# Editing an antibody Fv against a YbaB/EbfC family protein

The target is a YbaB/EbfC DNA-binding family protein from Amycolatopsis: MSYQDELYHLAREIDATVAAVEQAATGAARNRVTWMLPGELGSVTVTGAGELVDVSVDVAAMKDYSTASLSRQLLLGIQRAEETAARRFETAIAAVRDEERLV

The starting binder is an antibody Fv: VH: QVQLLESGGGLVQPGRSLRLSCAASGFTISSYDMHWVRQPPGKGLEWVSGSEAITGDTVYADSVKGRFTISRDSAKNSLHLQMNSLRVEDTALYYCAKVKDYDDDPAGLTEAFGIWGQGTMVTVSS VL: AIRMTQSPSSLSASVGDRVTITCRASQSIGDFLNWYQQKPGKAPNLLIYAASILHSGVPSRFSGSGSGTDFTLTISSLQPEDFATYYCQQDFKKPLTFGGGTKVEIK

Modelled complex:
Amino acid sequence: MSYQDELYHLAREIDATVAAVEQAATGAARNRVTWMLPGELGSVTVTGAGELVDVSVDVAAMKDYSTASLSRQLLLGIQRAEETAARRFETAIAAVRDEERLV
Amino acid sequence: QVQLLESGGGLVQPGRSLRLSCAASGFTISSYDMHWVRQPPGKGLEWVSGSEAITGDTVYADSVKGRFTISRDSAKNSLHLQMNSLRVEDTALYYCAKVKDYDDDPAGLTEAFGIWGQGTMVTVSS
Amino acid sequence: AIRMTQSPSSLSASVGDRVTITCRASQSIGDFLNWYQQKPGKAPNLLIYAASILHSGVPSRFSGSGSGTDFTLTISSLQPEDFATYYCQQDFKKPLTFGGGTKVEIK
Repeated sequence: MSYQDELYHLAREIDATVAAVEQAATGAARNRVTWMLPGELGSVTVTGAGELVDVSVDVAAMKDYSTASLSRQLLLGIQRAEETAARRFETAIAAVRDEERLV
Repeated sequence: QVQLLESGGGLVQPGRSLRLSCAASGFTISSYDMHWVRQPPGKGLEWVSGSEAITGDTVYADSVKGRFTISRDSAKNSLHLQMNSLRVEDTALYYCAKVKDYDDDPAGLTEAFGIWGQGTMVTVSS
Repeated sequence: AIRMTQSPSSLSASVGDRVTITCRASQSIGDFLNWYQQKPGKAPNLLIYAASILHSGVPSRFSGSGSGTDFTLTISSLQPEDFATYYCQQDFKKPLTFGGGTKVEIK
């Protein structure tokens, strides 16, 4: 078989790997991450890609917190949700790459 | 350049009323959470009341609820404390306090009192 | 309301001593704990906010530590100007509350 046939097969395998990674990335992006705020204050939800989707706060619980503490908890919650989403995304992509790997 | 000046203290009999004022200069009072803190002679600090800038919400210590009312006057750039049904245990030096400026660090989100006035003395005595 | 308990209520120390003051909250308050210094006849001054962050202009001999319920203010080498009363204060939940104070006196 020609060297050109080997290049063609390699290109097809690269395309398949790219498609599998893209499909896993799309699937991972649909999985939501919800971070629970302390004191039953509520939750923050981001997409698997880390985009903020929802902030749900118990209005009655809001009255108990200072403005500064409420604001800081929300910001930290968003940061934690985004960090978790990033870690899950990388794990999902790594798992697909391992499945596609040739020895 | 940022200053808080309290006034309106004095000697009053129990059951009477006083209105405290806190004039702010060097900043716009409507932009910051503001608080009243009192200190009985020879004793520790006690938080009395707070006014939240963004929401307009007011909050009170249990010991003063229903008797004291915190308010703002944007035109005069001032904070006020209406004190009704005064009791001997309300005797204290009353401070006005401004919450520390926000910064971009999440830890900088605080209700810490960065600027204090000199205080105005309220004495409730028969 | 969240109760704040300071100890000791007073202490005597010499210039150059390491001084430690503790503050305990009746429930977890994360790092929402502030420290103030008050000299006789003066208004309080903010020393530390968020449990451990020095306010602008505060000397580096002051430090704060802790989270949750147990907090500590430390003065690494006491100076003559540090003889004062120190207060902790939580800003986690309403109503805001102060500790009872710790008076630091010359031995």

Numbering runs sequentially along each chain rather than following an antibody scheme. The site spans target K63 to R80 and is helical except for a loop at Y65 and S66. CDR-L3 lies along target D64 to S69, CDR-L1 and CDR-H3 meet around target R72, and CDR-H2 reaches target T67.

Every structure and every effect on binding described here comes from computation, not experiment. Each variant is compared with the baseline, the best design up to that point.

## Light-chain F32K

Problem: Light-chain F32, in CDR-L1, rests against target S69 and R72. Can lysine take its place?

Solution: The edit is predicted to weaken binding greatly, and no reliable pose emerges. Lysine probably suffers both from losing the flat ring and from bringing positive charge beside target R72.

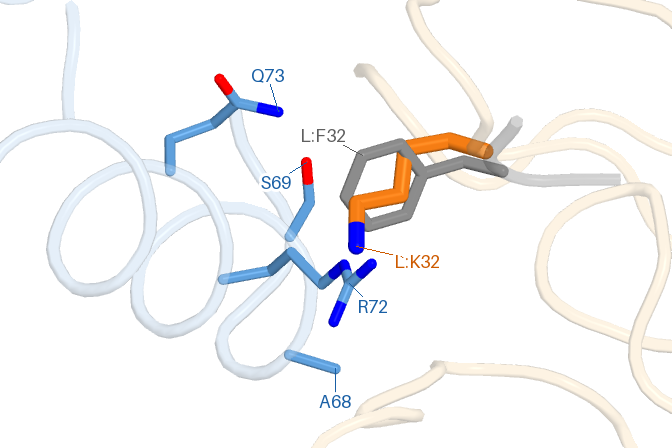
Light-chain F32K near target S69, R72 and Q73, with the old side chain gray, the new one orange and target residues blue. Only one of the repeated predictions is pictured each time, with dashes for its possible hydrogen bonds; the discussion ignores those that don't recur across predictions.

## Light-chain F92A

Problem: In CDR-L3, light-chain F92 leans on target Y65, while its backbone hydrogen-bonds to target S66 and S69. Is alanine enough?

Solution: This variant underperforms in silico, and its placement is uncertain. Alanine can make the same backbone bonds, so the likely cost is lost nonpolar bulk.

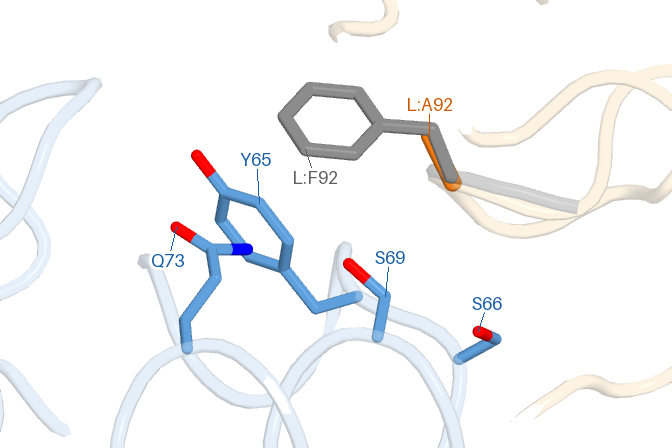
Light-chain F92A with target Y65, S66, S69 and Q73.

## Light-chain K94E

Problem: Light-chain K94, in CDR-L3, lies along target D64, Y65 and S66, bonding backbone to backbone with D64. What does reversing its charge do?

Solution: The reversal is predicted to be damaging. There is no dependable pose to inspect, but repulsion between glutamate and target D64 is a plausible cause.

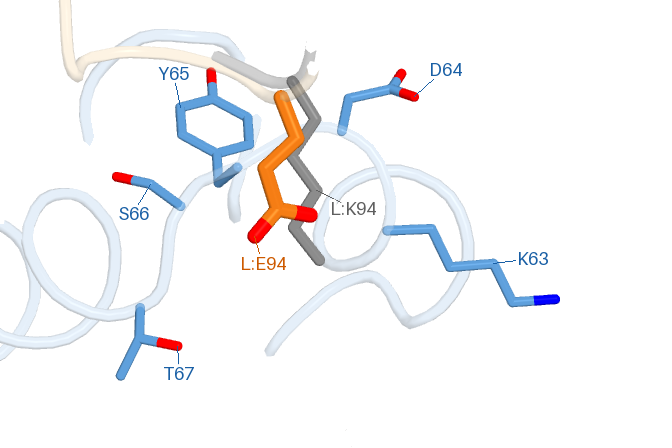
Light-chain K94E beside target K63 through T67.

## Light-chain D91L

Problem: Light-chain D91, in CDR-L3, hydrogen-bonds to target S66 through its backbone. How does nonpolar leucine fare here?

Solution: Leucine is predicted to weaken binding, and the complex cannot be modelled with confidence. Since the bond comes from the backbone, the contacts do not explain the loss.

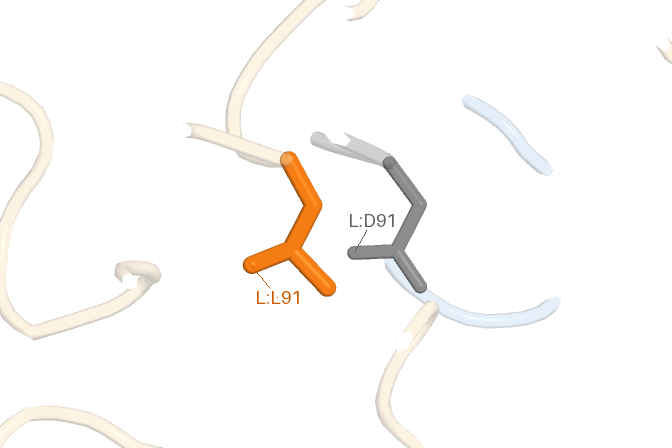
Light-chain D91L, with no target residue near enough to be drawn.

## Light-chain D91Y

Problem: What if light-chain D91, with its backbone bond to target S66, becomes tyrosine instead?

Solution: Tyrosine is predicted to be tolerated, with no clear gain, so the baseline stands. It only grazes target S66, S69 and R72, and light-chain K93 loses contact with target D64. Neither negative charge nor small size seems essential here.

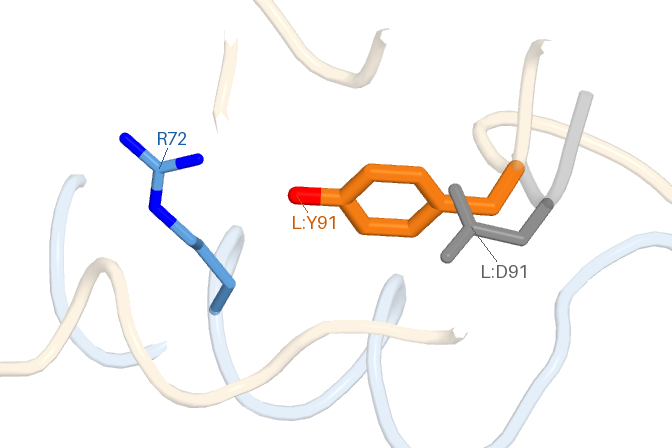
Light-chain D91Y with target R72.

## Light-chain F32W

Problem: Light-chain F32 sets its ring against target S69 and R72. What happens with the larger ring system of tryptophan?

Solution: The variant underperforms in silico, though less severely than lysine, and yields no trustworthy pose. Aromatic character alone appears insufficient, perhaps because the space suits the smaller ring.

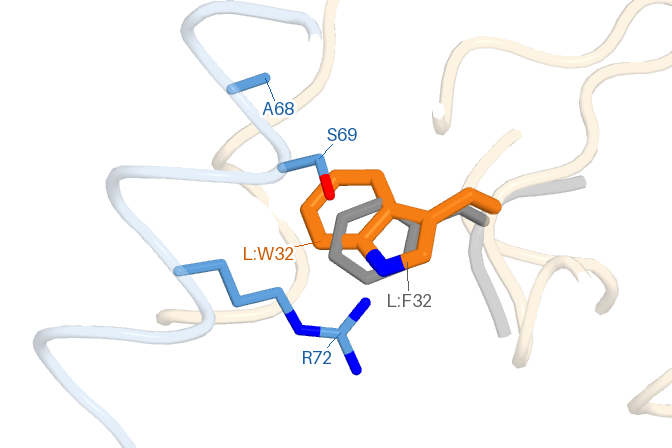
Light-chain F32W with target A68, S69 and R72.

## Heavy-chain P106I

Problem: Heavy-chain P106, in CDR-H3, touches target L76. How does isoleucine compare?

Solution: Isoleucine is predicted to strengthen binding and enters the baseline. It reaches target R72, L75 and L76. Heavy-chain E52 gains contact with target S66, while heavy-chain A107 loses its backbone bond to R72. Fuller coverage of the helix's exposed leucines probably outweighs that loss.

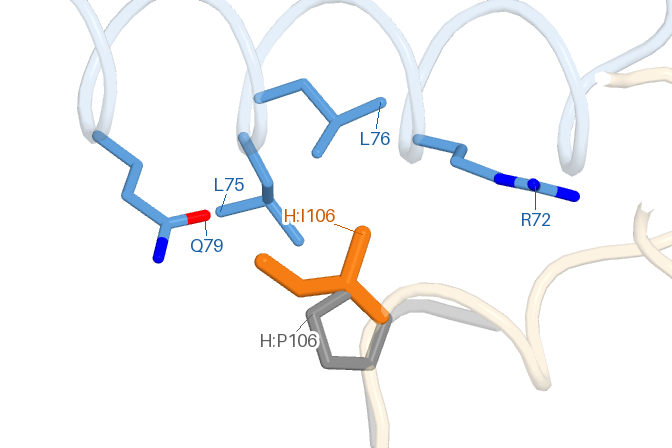
Heavy-chain P106I with target R72, L75, L76 and Q79.

## Heavy-chain I106L + E111F

Problem: In CDR-H3, heavy-chain I106 covers target R72, L75 and L76, and heavy-chain E111 brushes target S66 and A68. What do leucine and phenylalanine do together?

Solution: The pair is predicted to be severely damaging, leaving the pose unresolved. Leucine's different branching may fit poorly, or phenylalanine may crowd the target's loop. The two effects cannot be separated.

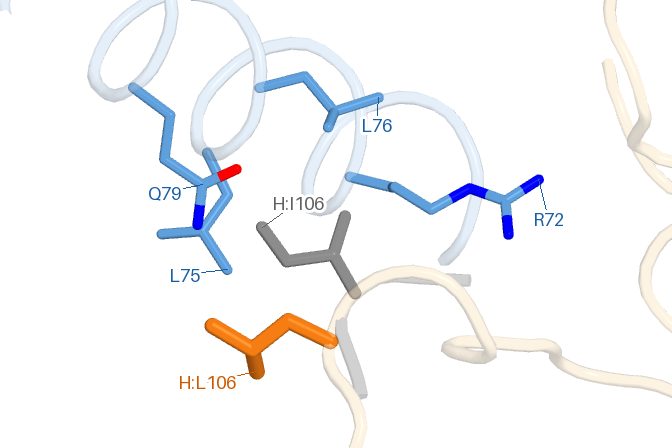
Heavy-chain I106L with target R72, L75, L76 and Q79.

## Heavy-chain L109I + light-chain D31Y

Problem: Heavy-chain L109, in CDR-H3, sits against target S71 and R72, and light-chain D31, in CDR-L1, forms a salt bridge with R72. Can isoleucine and tyrosine substitute?

Solution: Together they are predicted to weaken binding, and no convincing pose results. Tyrosine cannot form the salt bridge, which may matter, but the reshaped heavy-chain residue could also be responsible.

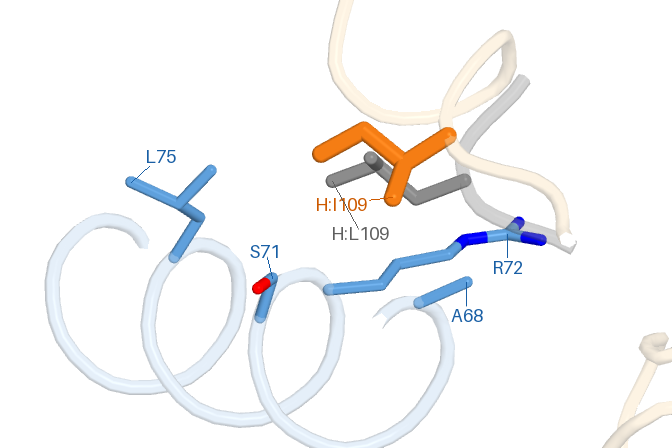
Heavy-chain L109I with target A68, S71, R72 and L75.

## Heavy-chain E52Q

Problem: Heavy-chain E52, in CDR-H2, touches target S66 and hydrogen-bonds to both the side chain and backbone of target T67. Does its neutral amide serve as well?

Solution: Glutamine underperforms in silico. It keeps the side-chain bond to target T67 but loses the backbone bond and the S66 contact, although heavy-chain A107 regains its bond to target R72. A carboxylate, which accepts hydrogen bonds at both oxygens, probably suits the start of this helix better.

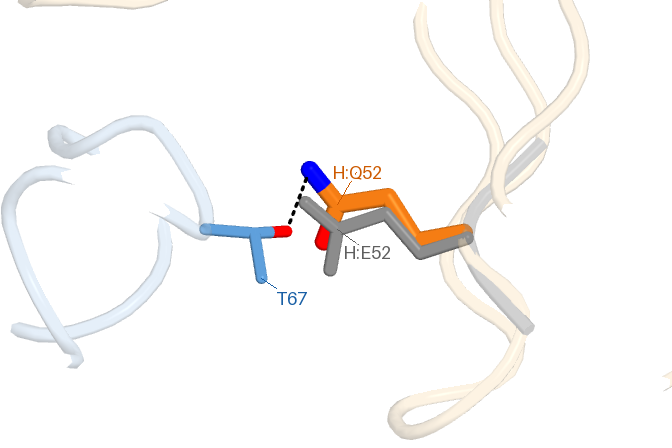
Heavy-chain E52Q with target T67, the old binder overlaid on the new pose.

## Light-chain F92I

Problem: Light-chain F92 now contacts target Y65 and Q73, with a backbone bond to target S69. What follows from replacing it with isoleucine?

Solution: The edit is predicted to be advantageous and is carried forward. Isoleucine keeps the S69 bond and Q73 contact but leaves Y65. Heavy-chain E52 settles against target T67, and the light-chain D31 backbone gains a bond to target R72. Isoleucine may supply the bulk alanine lacked while letting neighbouring loops sit closer than phenylalanine does.

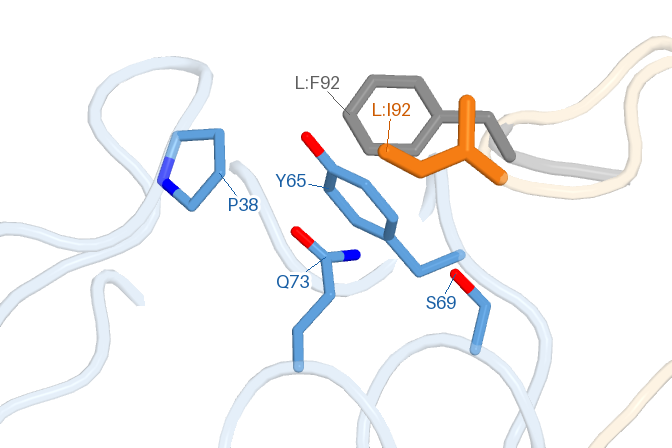
Light-chain F92I with target P38, Y65, S69 and Q73.

## Light-chain D91P

Problem: In this baseline, light-chain D91 only skims target S69 and R72. How does proline behave there?

Solution: Proline is predicted to weaken binding sharply. It makes only glancing contact with target S66 and S69. Light-chain I92 gains contact with target Y65, but heavy-chain L109 and light-chain D31 lose their backbone bonds to target R72, and heavy-chain E52 no longer presses against target T67. Proline's constrained backbone may reshape CDR-L3 and shift the wider interface.

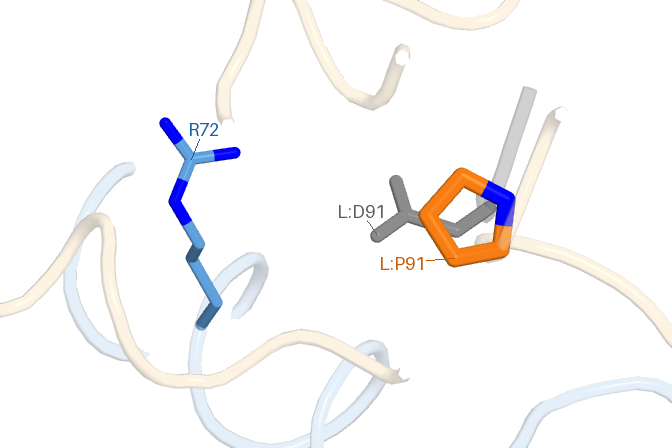
Light-chain D91P with target R72.

## Heavy-chain E111K + light-chain D31N

Problem: Heavy-chain E111 lies against target S66, while light-chain D31 holds target R72 by a salt bridge and a backbone bond. What if one acid becomes lysine and the other asparagine?

Solution: The variant underperforms badly in silico, with no credible pose. Losing the salt bridge and adding positive charge near an arginine-bearing helix are both plausible causes, and neither is isolated.

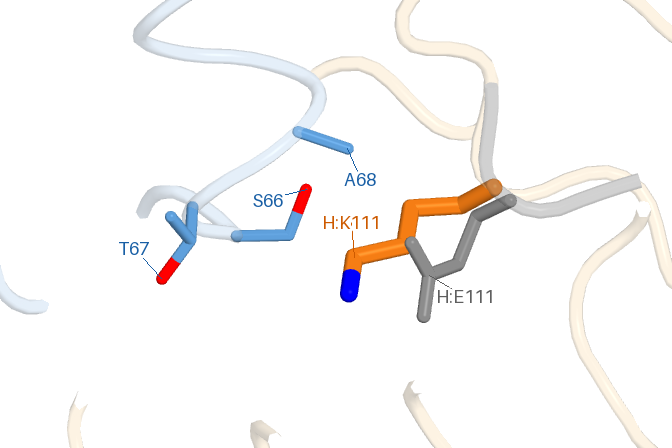
Heavy-chain E111K with target S66, T67 and A68.

## Light-chain G30D + K94W

Problem: Light-chain G30, in CDR-L1, has no consistent contact with the target, while light-chain K94 runs along target D64 to S66. What do aspartate and tryptophan bring?

Solution: This pair outperforms the baseline in silico, and both edits are kept. Light-chain D30 forms a salt bridge with target R80. Light-chain W94 retains lysine's contacts, including the backbone bond to target D64, while heavy-chain E52 loses some contact with target T67. The new charge pair, the broad ring or both may explain the gain. Position 94 apparently need not be positive.

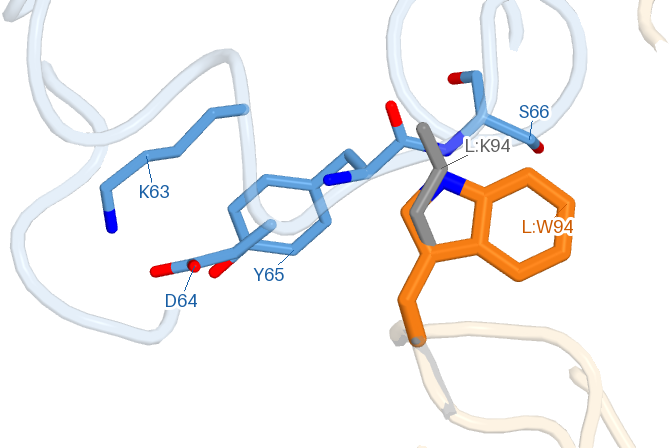
Light-chain K94W with target K63, D64, Y65 and S66.

## Heavy-chain I54S

Problem: Heavy-chain I54, in CDR-H2, makes no lasting contact with the target. Does a small polar serine change anything?

Solution: Serine is predicted to be tolerated, leaving binding about the same, and is not adopted. It just brushes target T67, suggesting that this position is peripheral.

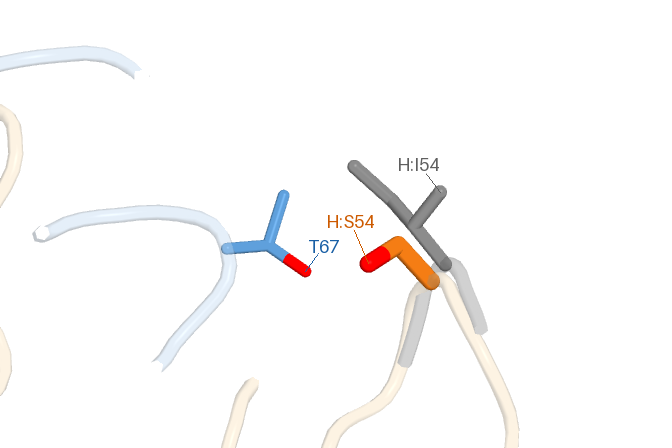
Heavy-chain I54S with target T67.

## Light-chain D30Q + F32V

Problem: Light-chain D30 pairs with target R80, and light-chain F32 now spans target S69, R72, Q73 and L76. How do glutamine and valine compare?

Solution: The combination is predicted to be highly damaging. Light-chain Q30 trades the salt bridge for a hydrogen bond to target Q73, and light-chain V32 scarcely reaches target R72. Heavy-chain I106 gains a backbone bond to R72, but heavy-chain L109 and light-chain D31 lose theirs, and light-chain I92 leaves Q73. Lost charge pairing and lost ring surface could both contribute.

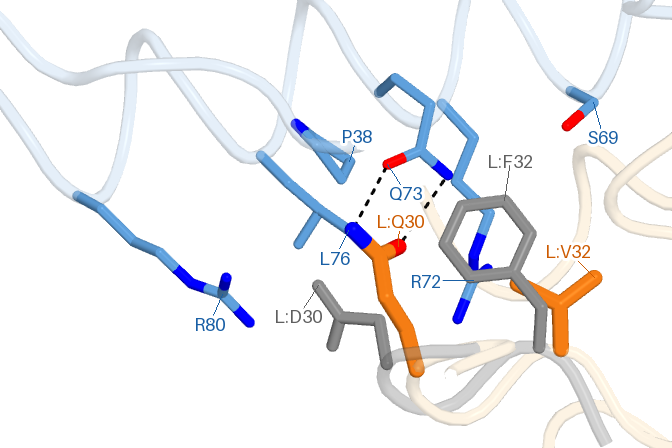
Light-chain D30Q + F32V with target S69, R72, Q73, L76 and R80.

## The resulting design

The best design carries heavy-chain P106I and light-chain G30D + F92I + K94W: VH: QVQLLESGGGLVQPGRSLRLSCAASGFTISSYDMHWVRQPPGKGLEWVSGSEAITGDTVYADSVKGRFTISRDSAKNSLHLQMNSLRVEDTALYYCAKVKDYDDDIAGLTEAFGIWGQGTMVTVSS VL: AIRMTQSPSSLSASVGDRVTITCRASQSIDDFLNWYQQKPGKAPNLLIYAASILHSGVPSRFSGSGSGTDFTLTISSLQPEDFATYYCQQDIKWPLTFGGGTKVEIK

It is predicted to bind far more strongly than the starting design, although its modelled interface is only moderately certain.

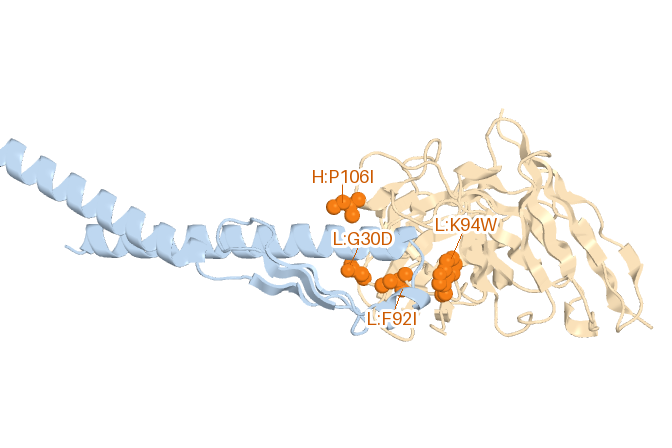
The final complex, with the target pale blue, the binder pale orange and side chains that differ from the start as orange spheres.

## What this target wants from a binder

The predictions favor surrounding target R72 with both charge and nonpolar surface. Light-chain D31 supplies the salt bridge, while light-chain F32 and heavy-chain L109 and I106 lie against the arginine, with I106 also covering target L75 and L76. Phenylalanine is preferred to lysine or tryptophan at light-chain 32. Support for D31 and L109 is less direct, because they change only in paired edits.

Acids are also favored at heavy-chain 52, facing target T67, and, on evidence from paired edits, at light-chain 30, facing target R80, and heavy-chain 111, beside target S66.

Along target D64 to S69, the models favor CDR-L3 backbone hydrogen bonds supported by substantial side chains: isoleucine at light-chain 92 and, at least alongside G30D, tryptophan at light-chain 94. They disfavor alanine at light-chain 92, glutamate at light-chain 94, and leucine or especially proline at light-chain 91. Tyrosine at light-chain 91 and serine at heavy-chain 54 make little predicted difference.